# Fitting an antibody to the sporulation protein YqfC

One glutamate stands out on a strand of YqfC, a sporulation protein from Eubacteriales. The starting antibody Fv lays the oily tip of its CDR-H3 loop against this charged residue, meeting it with both packing and backbone hydrogen bonds. All structures and outcomes here are computed rather than measured, so read every effect on binding as a prediction.

Target sequence: MTELLYEIQMHTLIGIKYGSMYAKILDDEVKGIMNLMKQSTSFYGKINKNGDCEIQGQIISLTKTIPYQAIGKIKKETVELDMHTNQGEFHIAGKGTQNEKILQLYC

Starting antibody: VH: QVKLVESGGGVVQPGRSLRLSCEASGFTFSKYNMHWVRQAPGKGLEWVAVIGYRGRTKYYADSVKGRFTISRDNSKNTVFMQMDSLRAEDTAVYYCHRGLGLLFYYEDYWGQGTLVTVSS VL: DIQMTQSPSTLSASVGDRVTITCRASQSIDSRLAWYQQKAGKAPKLLIYKASNLESGVPSRFSGSGSETDFTLTISSLQPDDVATYYCQQYDLYPRTFGQGTKVEIK

Predicted structure:
């Protein structure tokens, strides 16, 4: 079982949204939580031994819950996700962190 | 009806370049990884490359790494493969493929292929 | 990279025979193995995904089994329409890799 913590950026057409991500990997499954736009949402997916993953979850905007599918790579030092929604495609990039303040968001 | 149509094959000399295209229709193209798979005459199947939703995530077979570049244009429902420094061993039918996922089930579809012949 | 070793290379059997083709992965791929059928001059066709799941429209005489490293495709009663070359493919890790193929012929 592996637990990973990231500072993340979501790249949109109108700017960069900052947040954090927690991921828990057991065997071929990955689960976690993203904090974006002051909202905490869970995700679930599959992952292989090289960190290639497919996850699904949702983003919460001010007025709507927006489901997504994402593909990419979750590694100890970095995360890279291409996210597809009915409102567009977005990229999430992140760096691994051991920041205690961020860790407390998930404990 | 899902449809994948490859084009851009032809006969070229070693060291030259070709660009393959695959036009997709009948599905939401930007929701799918796209693959290239090739088959040399009389030989087996060889996976060549994959590209993710936004075209940022890319992987290649070792046999083509550094010479081939996969790309996509979601506004045109098209995946491309730029093939540089072509060798005789690159001679094959090249298939565009909408393949299986780790989590998401995708109904499997292949194009009919485009022939690339690399010879002196 | 994951090597896929398929056997036999060529198989000749009579109509009605039970046919077995094996595929061995050089490391565990969980159940992320597909079986494809390719007839002369045609694109490949998916028969089995996730080791044992029959793709829609595939005759029930086809079945798949196995997990981890050892996988089997079975045709319970060989028919003339089954003359083809069969490939296994692992789709757990990139690069995705195919077995060498098994050419199935009728005596």
């Amino acid at each position: 079982m592996t637990e990973l913590l990231y500072e993340i950026q979501m790249h949109t057409l109108i700017g960069i949204k900052y947040g954090s991500m927690y991921a828990k990997i057991l065997d071929d499954e990955v689960k976690g939580i993203m904090n974006l736009m002051k909202q905490s949402t869970s995700f679930y997916g599959k992952i292989n031994k090289n960190g290639d993953c497919e996850i699904q979850g949702q983003i919460i905007s001010l007025t709507k819950t927006i489901p997504y599918q994402a593909i990419g790579k979750i590694k100890k030092e970095t995360v890279e996700l291409d996210m597809h929604t009915n409102q567009g495609e977005f990229h999430i990039a992140g760096k691994g962190t051991q920041n205690e303040k961020i860790l407390q968001l998930y404990c | 009806q899902v449809k994948l149509v490859e084009s851009g094959g032809g006969v070229v000399q070693p060291g030259r370049s070709l660009r393959l295209s695959c036009e997709a229709s009948g599905f939401t193209f930007s929701k799918y990884n796209m693959h290239w798979v090739r088959q040399a005459p009389g030989k087996g199947l060889e996976w060549v490359a994959v590209i993710g939703y936004r075209g940022r995530t890319k992987y290649y077979a070792d046999s083509v790494k550094g010479r081939f570049t996969i790309s996509r244009d979601n506004s045109k429902n098209t995946v491309f493969m730029q093939m540089d420094s072509l060798r005789a061993e690159d001679t094959a039918v090249y298939y565009c493929h909408r393949g299986l996922g780790l989590l998401f089930y995708y109904e499997d579809y292949w194009g009919q292929g485009t022939l690339v012949t690399v010879s002196s | 990279d994951i090597q896929m070793t398929q056997s036999p290379s060529t198989l000749s059997a009579s109509v009605g025979d039970r046919v077995t083709i094996t595929c061995r992965a050089s490391q565990s791929i969980d159940s992320r193995l597909a079986w494809y059928q390719q007839k002369a001059g045609k694109a490949p066709k998916l028969l089995i995904y996730k080791a044992s799941n029959l793709e829609s429209g595939v005759p029930s005489r086809f079945s798949g089994s196995g997990s981890e490293t050892d996988f089997t495709l079975t045709i319970s009663s060989l028919q003339p329409d089954d003359v083809a070359t069969y490939y296994c493919q692992q789709y757990d890790l990139y690069p995705r890799t195919f077995g060498q193929g098994t050419k199935v012929e009728i005596k």

That glutamate is target Glu54. Numbering runs sequentially along each chain and follows no antibody numbering scheme. Each mutant is built on, and compared with, the best design so far.

1. What would you expect from changing heavy-chain Gly101 to Asn, where CDR-H3 just grazes target Glu54? Expect weaker binding, with no reliable placement on the target. The loop may need glycine's small size or its backbone flexibility.

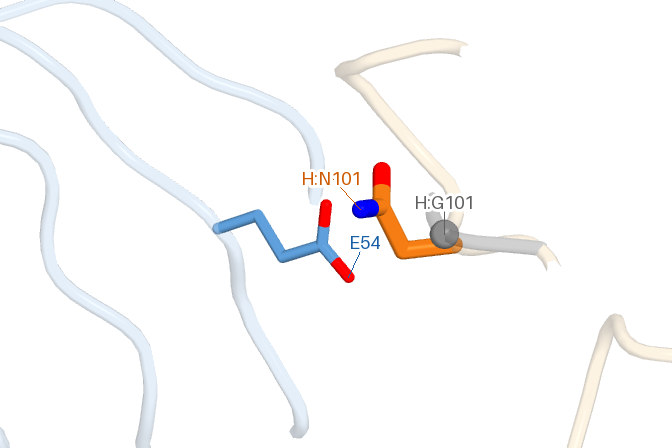
Heavy-chain Gly101 to Asn is overlaid near target Glu54, with the old residue gray, the new one orange and the target blue. Here and below, any dashes link polar atoms that lie close in one sampled model; the discussion ignores those that don't recur across predictions.

2. Heavy-chain Arg54 in CDR-H2 rests against target Asp82. On a budget that covers only improvements, does Arg54 to Asn qualify when paired with heavy-chain Gly101 to Arg, beside target Glu54? It doesn't: predicted binding drops, and the complex is poorly defined. Crowding at position 101 would fit both replacements there, though losing Arg54 may contribute.

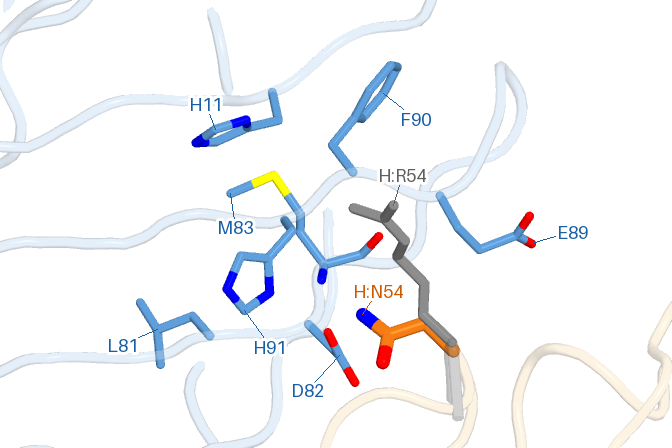
Heavy-chain Arg54 to Asn is overlaid near target Asp82, Glu89 and His91.

3. Is heavy-chain Leu103 to Val with light-chain Ser28 to Tyr predicted to bind better or worse? The CDR-H3 leucine covers target Lys46, Glu54, Ile55 and Gln56, and the CDR-L1 serine shares a backbone hydrogen bond with target Lys49. Worse, the prediction says, with no dependable contacts to inspect. Valine may be too short for that patch, or tyrosine too large for its spot.

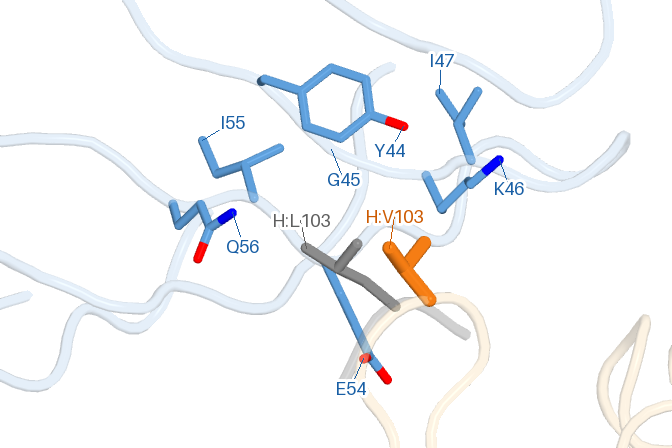
Heavy-chain Leu103 to Val is overlaid near target Lys46, Glu54 and Gln56.

4. How would heavy-chain Tyr53 to Arg and Arg56 to Lys change the interaction? In CDR-H2, the tyrosine touches target Ile71 and Asp82, and Arg56 touches target His91. They are predicted to weaken it, leaving the docking uncertain. A charge beside oily Ile71 is one possible cause.

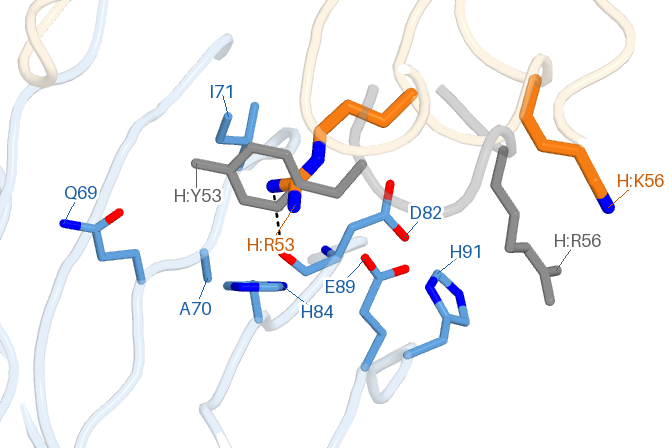
Heavy-chain Tyr53 to Arg and Arg56 to Lys appear with target Ile71, Asp82 and His91.

5. Does heavy-chain Leu103 to Pro with light-chain Asp92 to Glu do anything to binding? The original residues form backbone hydrogen bonds with target Glu54 and Asn48, respectively. Yes, computed binding weakens, and no clear arrangement emerges. Proline lacks a backbone NH and could disturb pairing with the target strand, but the CDR-L3 mutation may share the blame.

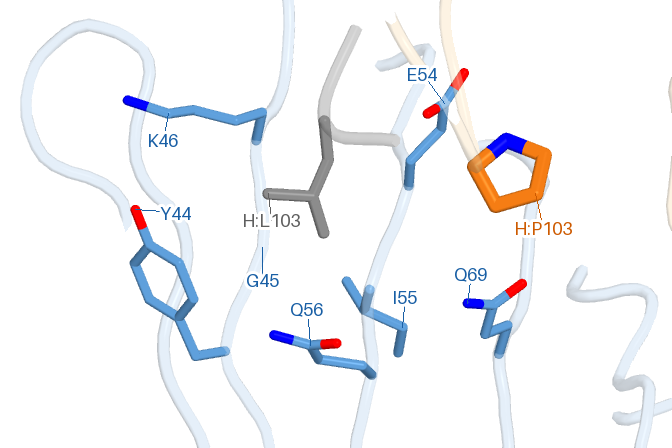
Heavy-chain Leu103 to Pro is overlaid near target Glu54, Ile55 and Gln56.

6. What should you expect from heavy-chain Arg54 to Thr plus light-chain Arg32 to Tyr? The first arginine leans on target Asp82, and the second, in CDR-L1, forms a salt bridge with target Asp28. Expect much stronger binding, and both mutations carry forward. Thr54 makes backbone and side-chain hydrogen bonds with Asp82 and touches target Glu89, while Tyr32 hydrogen-bonds to Asp28. Fit may matter more than opposite charge at these spots, although neither mutation can be credited alone.

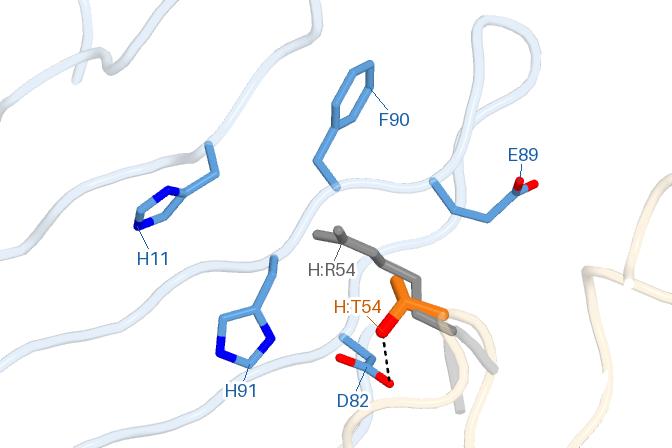
Heavy-chain Arg54 to Thr appears with target Asp82, Glu89 and His91.

7. Heavy-chain Tyr53 now hydrogen-bonds to target Gln69 and spans a patch including Ile71, Met83 and His84, while Thr54 bonds to target Asp82. If only gains are worth paying for, do Tyr53 to Phe and Thr54 to Ile qualify? They do: predicted binding rises, and both are kept. Those hydrogen bonds disappear, but Phe53 stays against target Ile71, Asp82, Met83 and His84, and Ile54 against Asp82 and Glu89. Heavy-chain Arg56 and Tyr59 gain hydrogen bonds to target His91 and Lys73, respectively. Nonpolar side chains may simply be cheaper to bury here than hydroxyls.

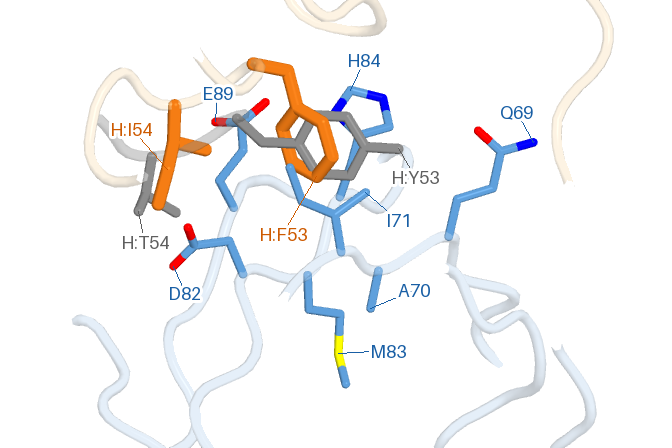
Heavy-chain Tyr53 to Phe and Thr54 to Ile appear with target Ile71, Asp82, His84 and Glu89.

8. Would heavy-chain Ile54 to Asn and Arg56 to Gly beat or trail the best design so far? Ile54 touches target Asp82 and Glu89, and Arg56 has a salt bridge to Asp82 alongside its bond to His91. This mutant is predicted to trail badly. The antibody docks differently, with Asn54 hydrogen-bonding to target Tyr44 and Gly56 holding no consistent contact. Losing the grip around Asp82 is a plausible cause.

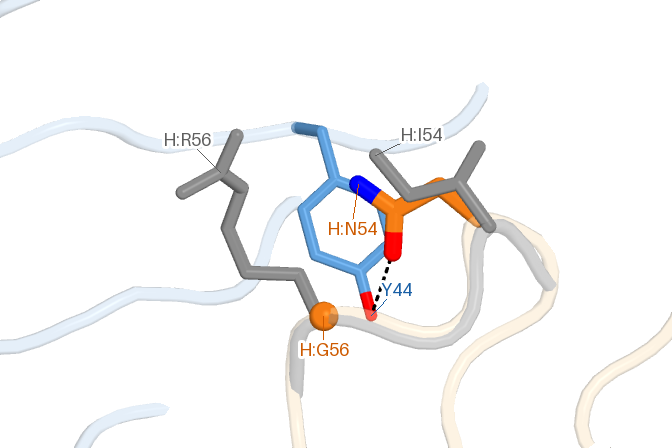
Heavy-chain Ile54 to Asn and Arg56 to Gly appear near target Tyr44, with the earlier antibody overlaid on the mutant's pose.

9. How would heavy-chain Arg56 to Glu and Leu102 to Lys affect the interaction? The arginine holds target Asp82 and His91, and the leucine meets target Glu54 through packing and a backbone hydrogen bond. They sharply weaken it in the prediction, which settles on no clear complex. Glu56 could repel Asp82, and offering Glu54 a lysine does not rescue the mutant.

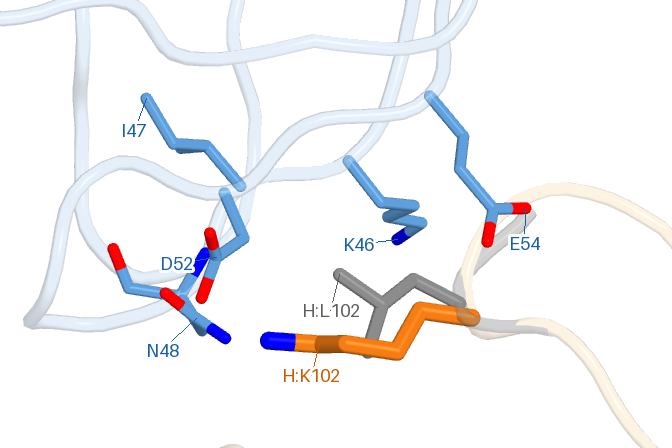
Heavy-chain Leu102 to Lys is overlaid near target Lys46, Asp52 and Glu54.

10. Does heavy-chain Arg56 to Thr with light-chain Asp30 to Asn make any difference? The arginine pairs with target Asp82, while the CDR-L1 aspartate sits near the like-charged target Asp28. Yes, modeled binding is far weaker. The antibody shifts, with Thr56 brushing target Tyr44 and Asn30 hydrogen-bonding to target Glu89. The missing arginine is again a suspect.

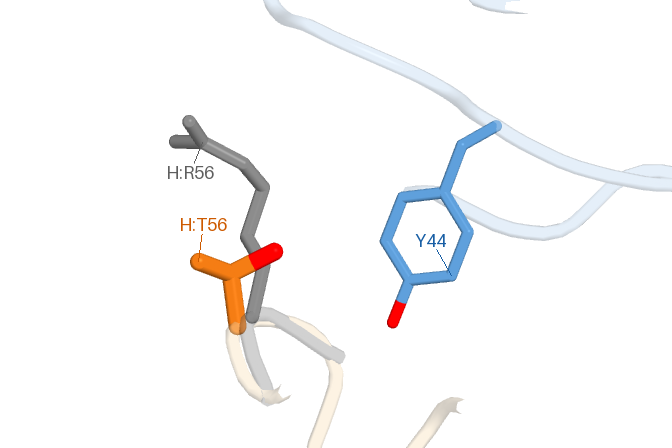
Heavy-chain Arg56 to Thr appears near target Tyr44, with the earlier antibody overlaid on the mutant's pose.

11. What would you expect from heavy-chain Lys31 to Tyr and Leu103 to Tyr? The CDR-H1 lysine lies against target His84, and the leucine spans target Tyr44 through Lys46 and Glu54 through Gln56. Expect far weaker binding, without a trustworthy pose. A rigid ring may fit poorly in place of either side chain.

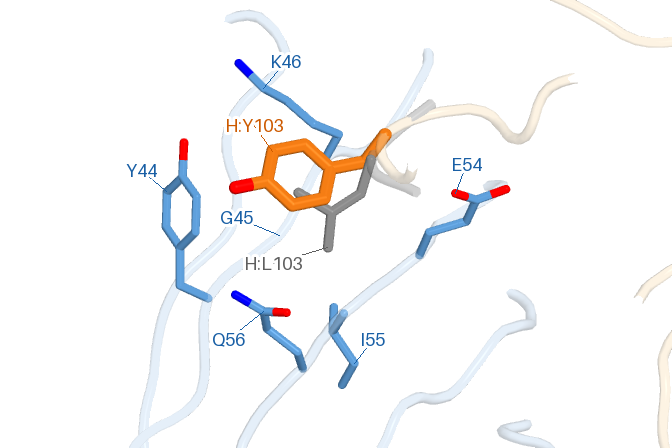
Heavy-chain Leu103 to Tyr appears with target Tyr44, Lys46 and Glu54.

12. Would heavy-chain Lys31 to Ser, at target His84, and Leu102 to Arg, at target Glu54, earn a place in an improvements-only budget? No, predicted binding falls steeply, and the placement is unresolved. Both mutants with a positive charge at position 102 lose, perhaps because target Lys46 is nearby, but each carries a second mutation.

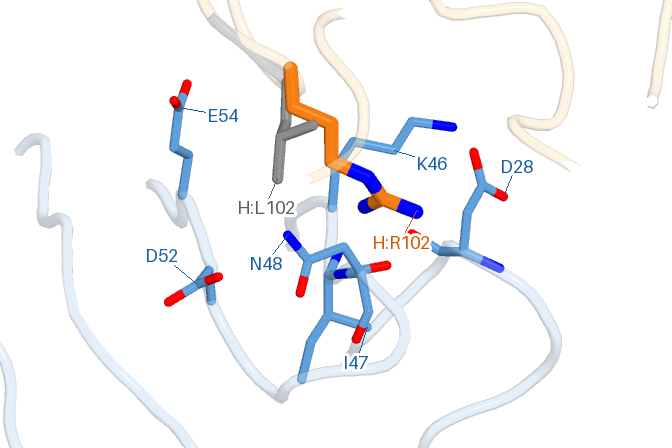
Heavy-chain Leu102 to Arg is overlaid near target Lys46, Asp52 and Glu54.

13. Heavy-chain Asn33 in CDR-H1 and Gly52 in CDR-H2 only skim target Ile71. Would Asn33 to Ser with Gly52 to Ile be expected to bind better or worse? Much worse, by prediction, with no convincing docked structure. Such faint contacts do not explain the loss, so these residues may instead support the shape of their loops.

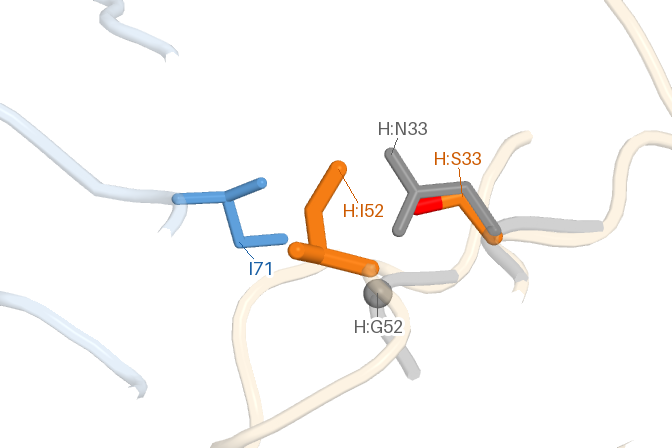
Heavy-chain Gly52 to Ile and Asn33 to Ser are overlaid near target Ile71.

14. How would heavy-chain Arg56 to Gly plus light-chain Leu93 to Ser alter binding? The arginine engages target Asp82 and His91, and the CDR-L3 leucine lies along target Asn48, Lys49 and Asn50. They are predicted to weaken it greatly. In a different pose, Gly56 grazes target Pro67 and Ser93 finds no lasting partner. Trimming both side chains probably removes support from two parts of the site.

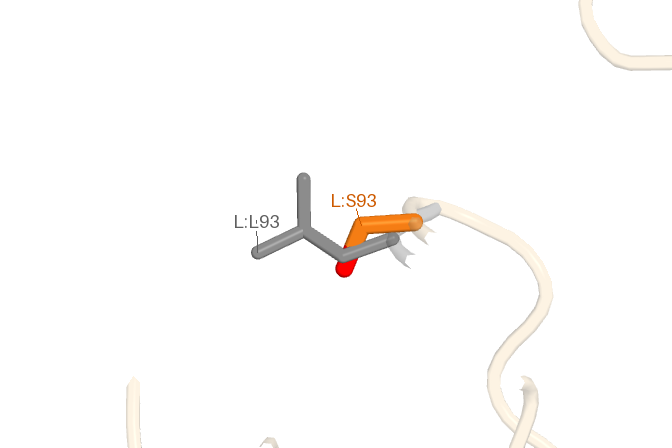
Light-chain Leu93 to Ser appears with the earlier antibody overlaid on the mutant's pose and no target residue close enough to draw.

15. Does light-chain Asp30 to Asn, next to target Asp28, do anything by itself? Yes, it strengthens predicted binding and carries forward. Asn30 rests against Asp28, likely because the amide keeps aspartate's shape without the repulsion. This suggests that the loss in mutant 10 comes from replacing heavy-chain Arg56.

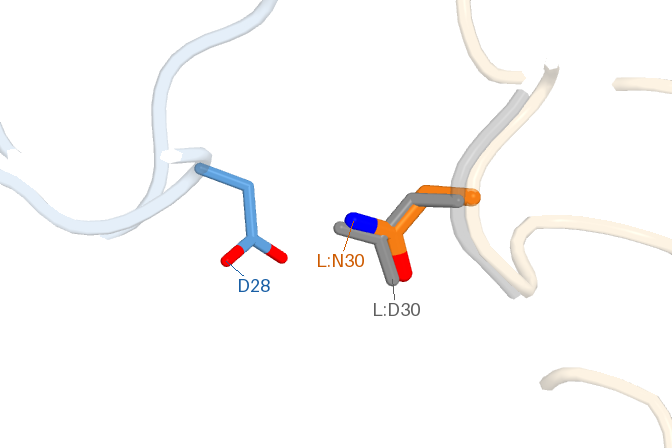
Light-chain Asp30 to Asn appears beside target Asp28.

16. What should you expect from light-chain Ser28 to Arg, given the serine's backbone hydrogen bond with target Lys49? Expect roughly unchanged binding, so serine stays. Arg28 only brushes Lys49, and packing is lost between heavy-chain Leu102 and target Asn48, and between light-chain Tyr32 and target Asp28. The serine's bond seems to contribute little.

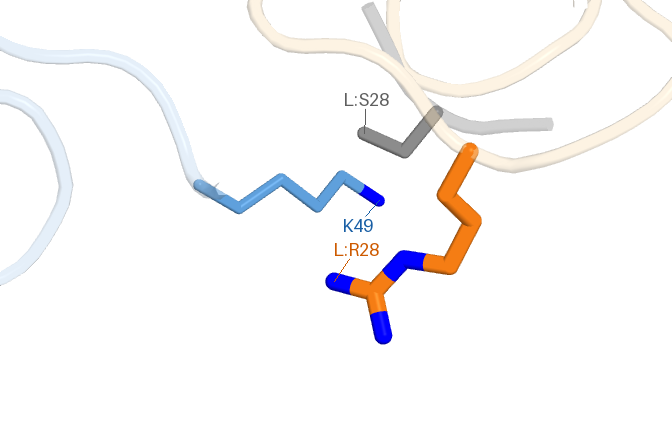
Light-chain Ser28 to Arg appears beside target Lys49.

17. With money only for predicted gains in binding, does heavy-chain Leu103 to His plus light-chain Asn30 to Tyr qualify? The leucine covers target Lys46 and Glu54 through Gln56, and the asparagine touches target Asp28. It doesn't: computed binding drops sharply, leaving the contacts uncertain. Histidine may match leucine's shape and oiliness poorly, and tyrosine could crowd Asp28.

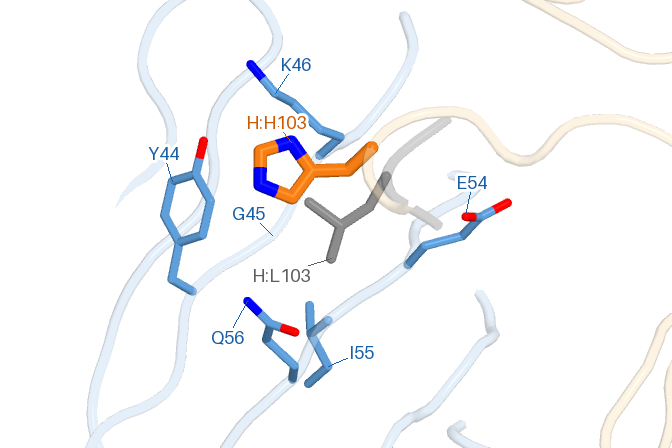
Heavy-chain Leu103 to His is overlaid near target Lys46, Glu54 and Gln56.

18. Would heavy-chain Lys31 to Ser with light-chain Leu93 to Ser do better or worse than the best design so far? The lysine contacts target His84, and the leucine target Asn48 and Asn50. Far worse, according to the prediction. Both serines scarcely reach those partners, heavy-chain Ser30 loses its backbone hydrogen bond with His84, and heavy-chain Leu102 leaves Asn48. Length seems to matter at one or both positions.

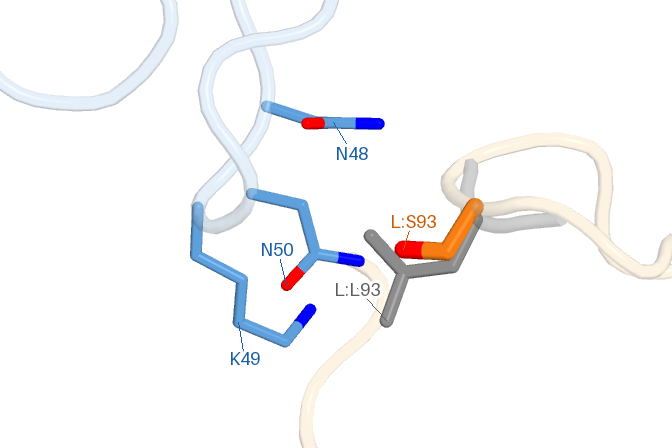
Light-chain Leu93 to Ser appears with target Asn48, Lys49 and Asn50.

The best design overall is mutant 15, which differs from the start by heavy-chain Tyr53 to Phe and Arg54 to Ile, and light-chain Asp30 to Asn and Arg32 to Tyr. It is predicted to bind far better than the start, and its interface is modeled with confidence.

Final antibody: VH: QVKLVESGGGVVQPGRSLRLSCEASGFTFSKYNMHWVRQAPGKGLEWVAVIGFIGRTKYYADSVKGRFTISRDNSKNTVFMQMDSLRAEDTAVYYCHRGLGLLFYYEDYWGQGTLVTVSS VL: DIQMTQSPSTLSASVGDRVTITCRASQSINSYLAWYQQKAGKAPKLLIYKASNLESGVPSRFSGSGSETDFTLTISSLQPDDVATYYCQQYDLYPRTFGQGTKVEIK

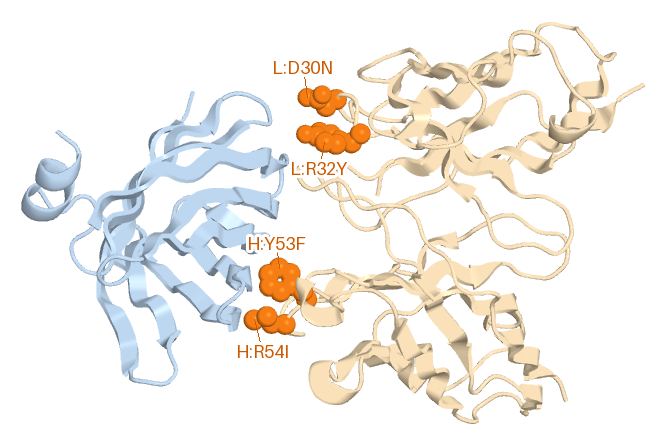
The whole final complex shows the target in pale blue and the antibody in pale orange, with side chains that differ from the start as orange spheres.

So what does YqfC want from a binder? The predictions favor a hydrophobic CDR-H3 tip, heavy-chain Leu102, Leu103 and Phe104, with backbone hydrogen bonds to target Glu54. Around target Ile71 and Asp82, they favor nonpolar heavy-chain Phe53 and Ile54, plus Arg56 to engage Asp82 and His91. At target Asp28, they prefer neutral, polar light-chain Asn30 and Tyr32. Longer side chains at heavy-chain 31 and light-chain 93 maintain contact with target His84 and Asn48.

The predictions argue against a negative charge at light-chain 30, enlarging heavy-chain Gly101 and replacing heavy-chain Arg56. More tentatively, since the evidence comes only from paired mutations, they discourage swapping heavy-chain Leu103, putting a positive charge at heavy-chain 102 or adding bulk at heavy-chain Gly52.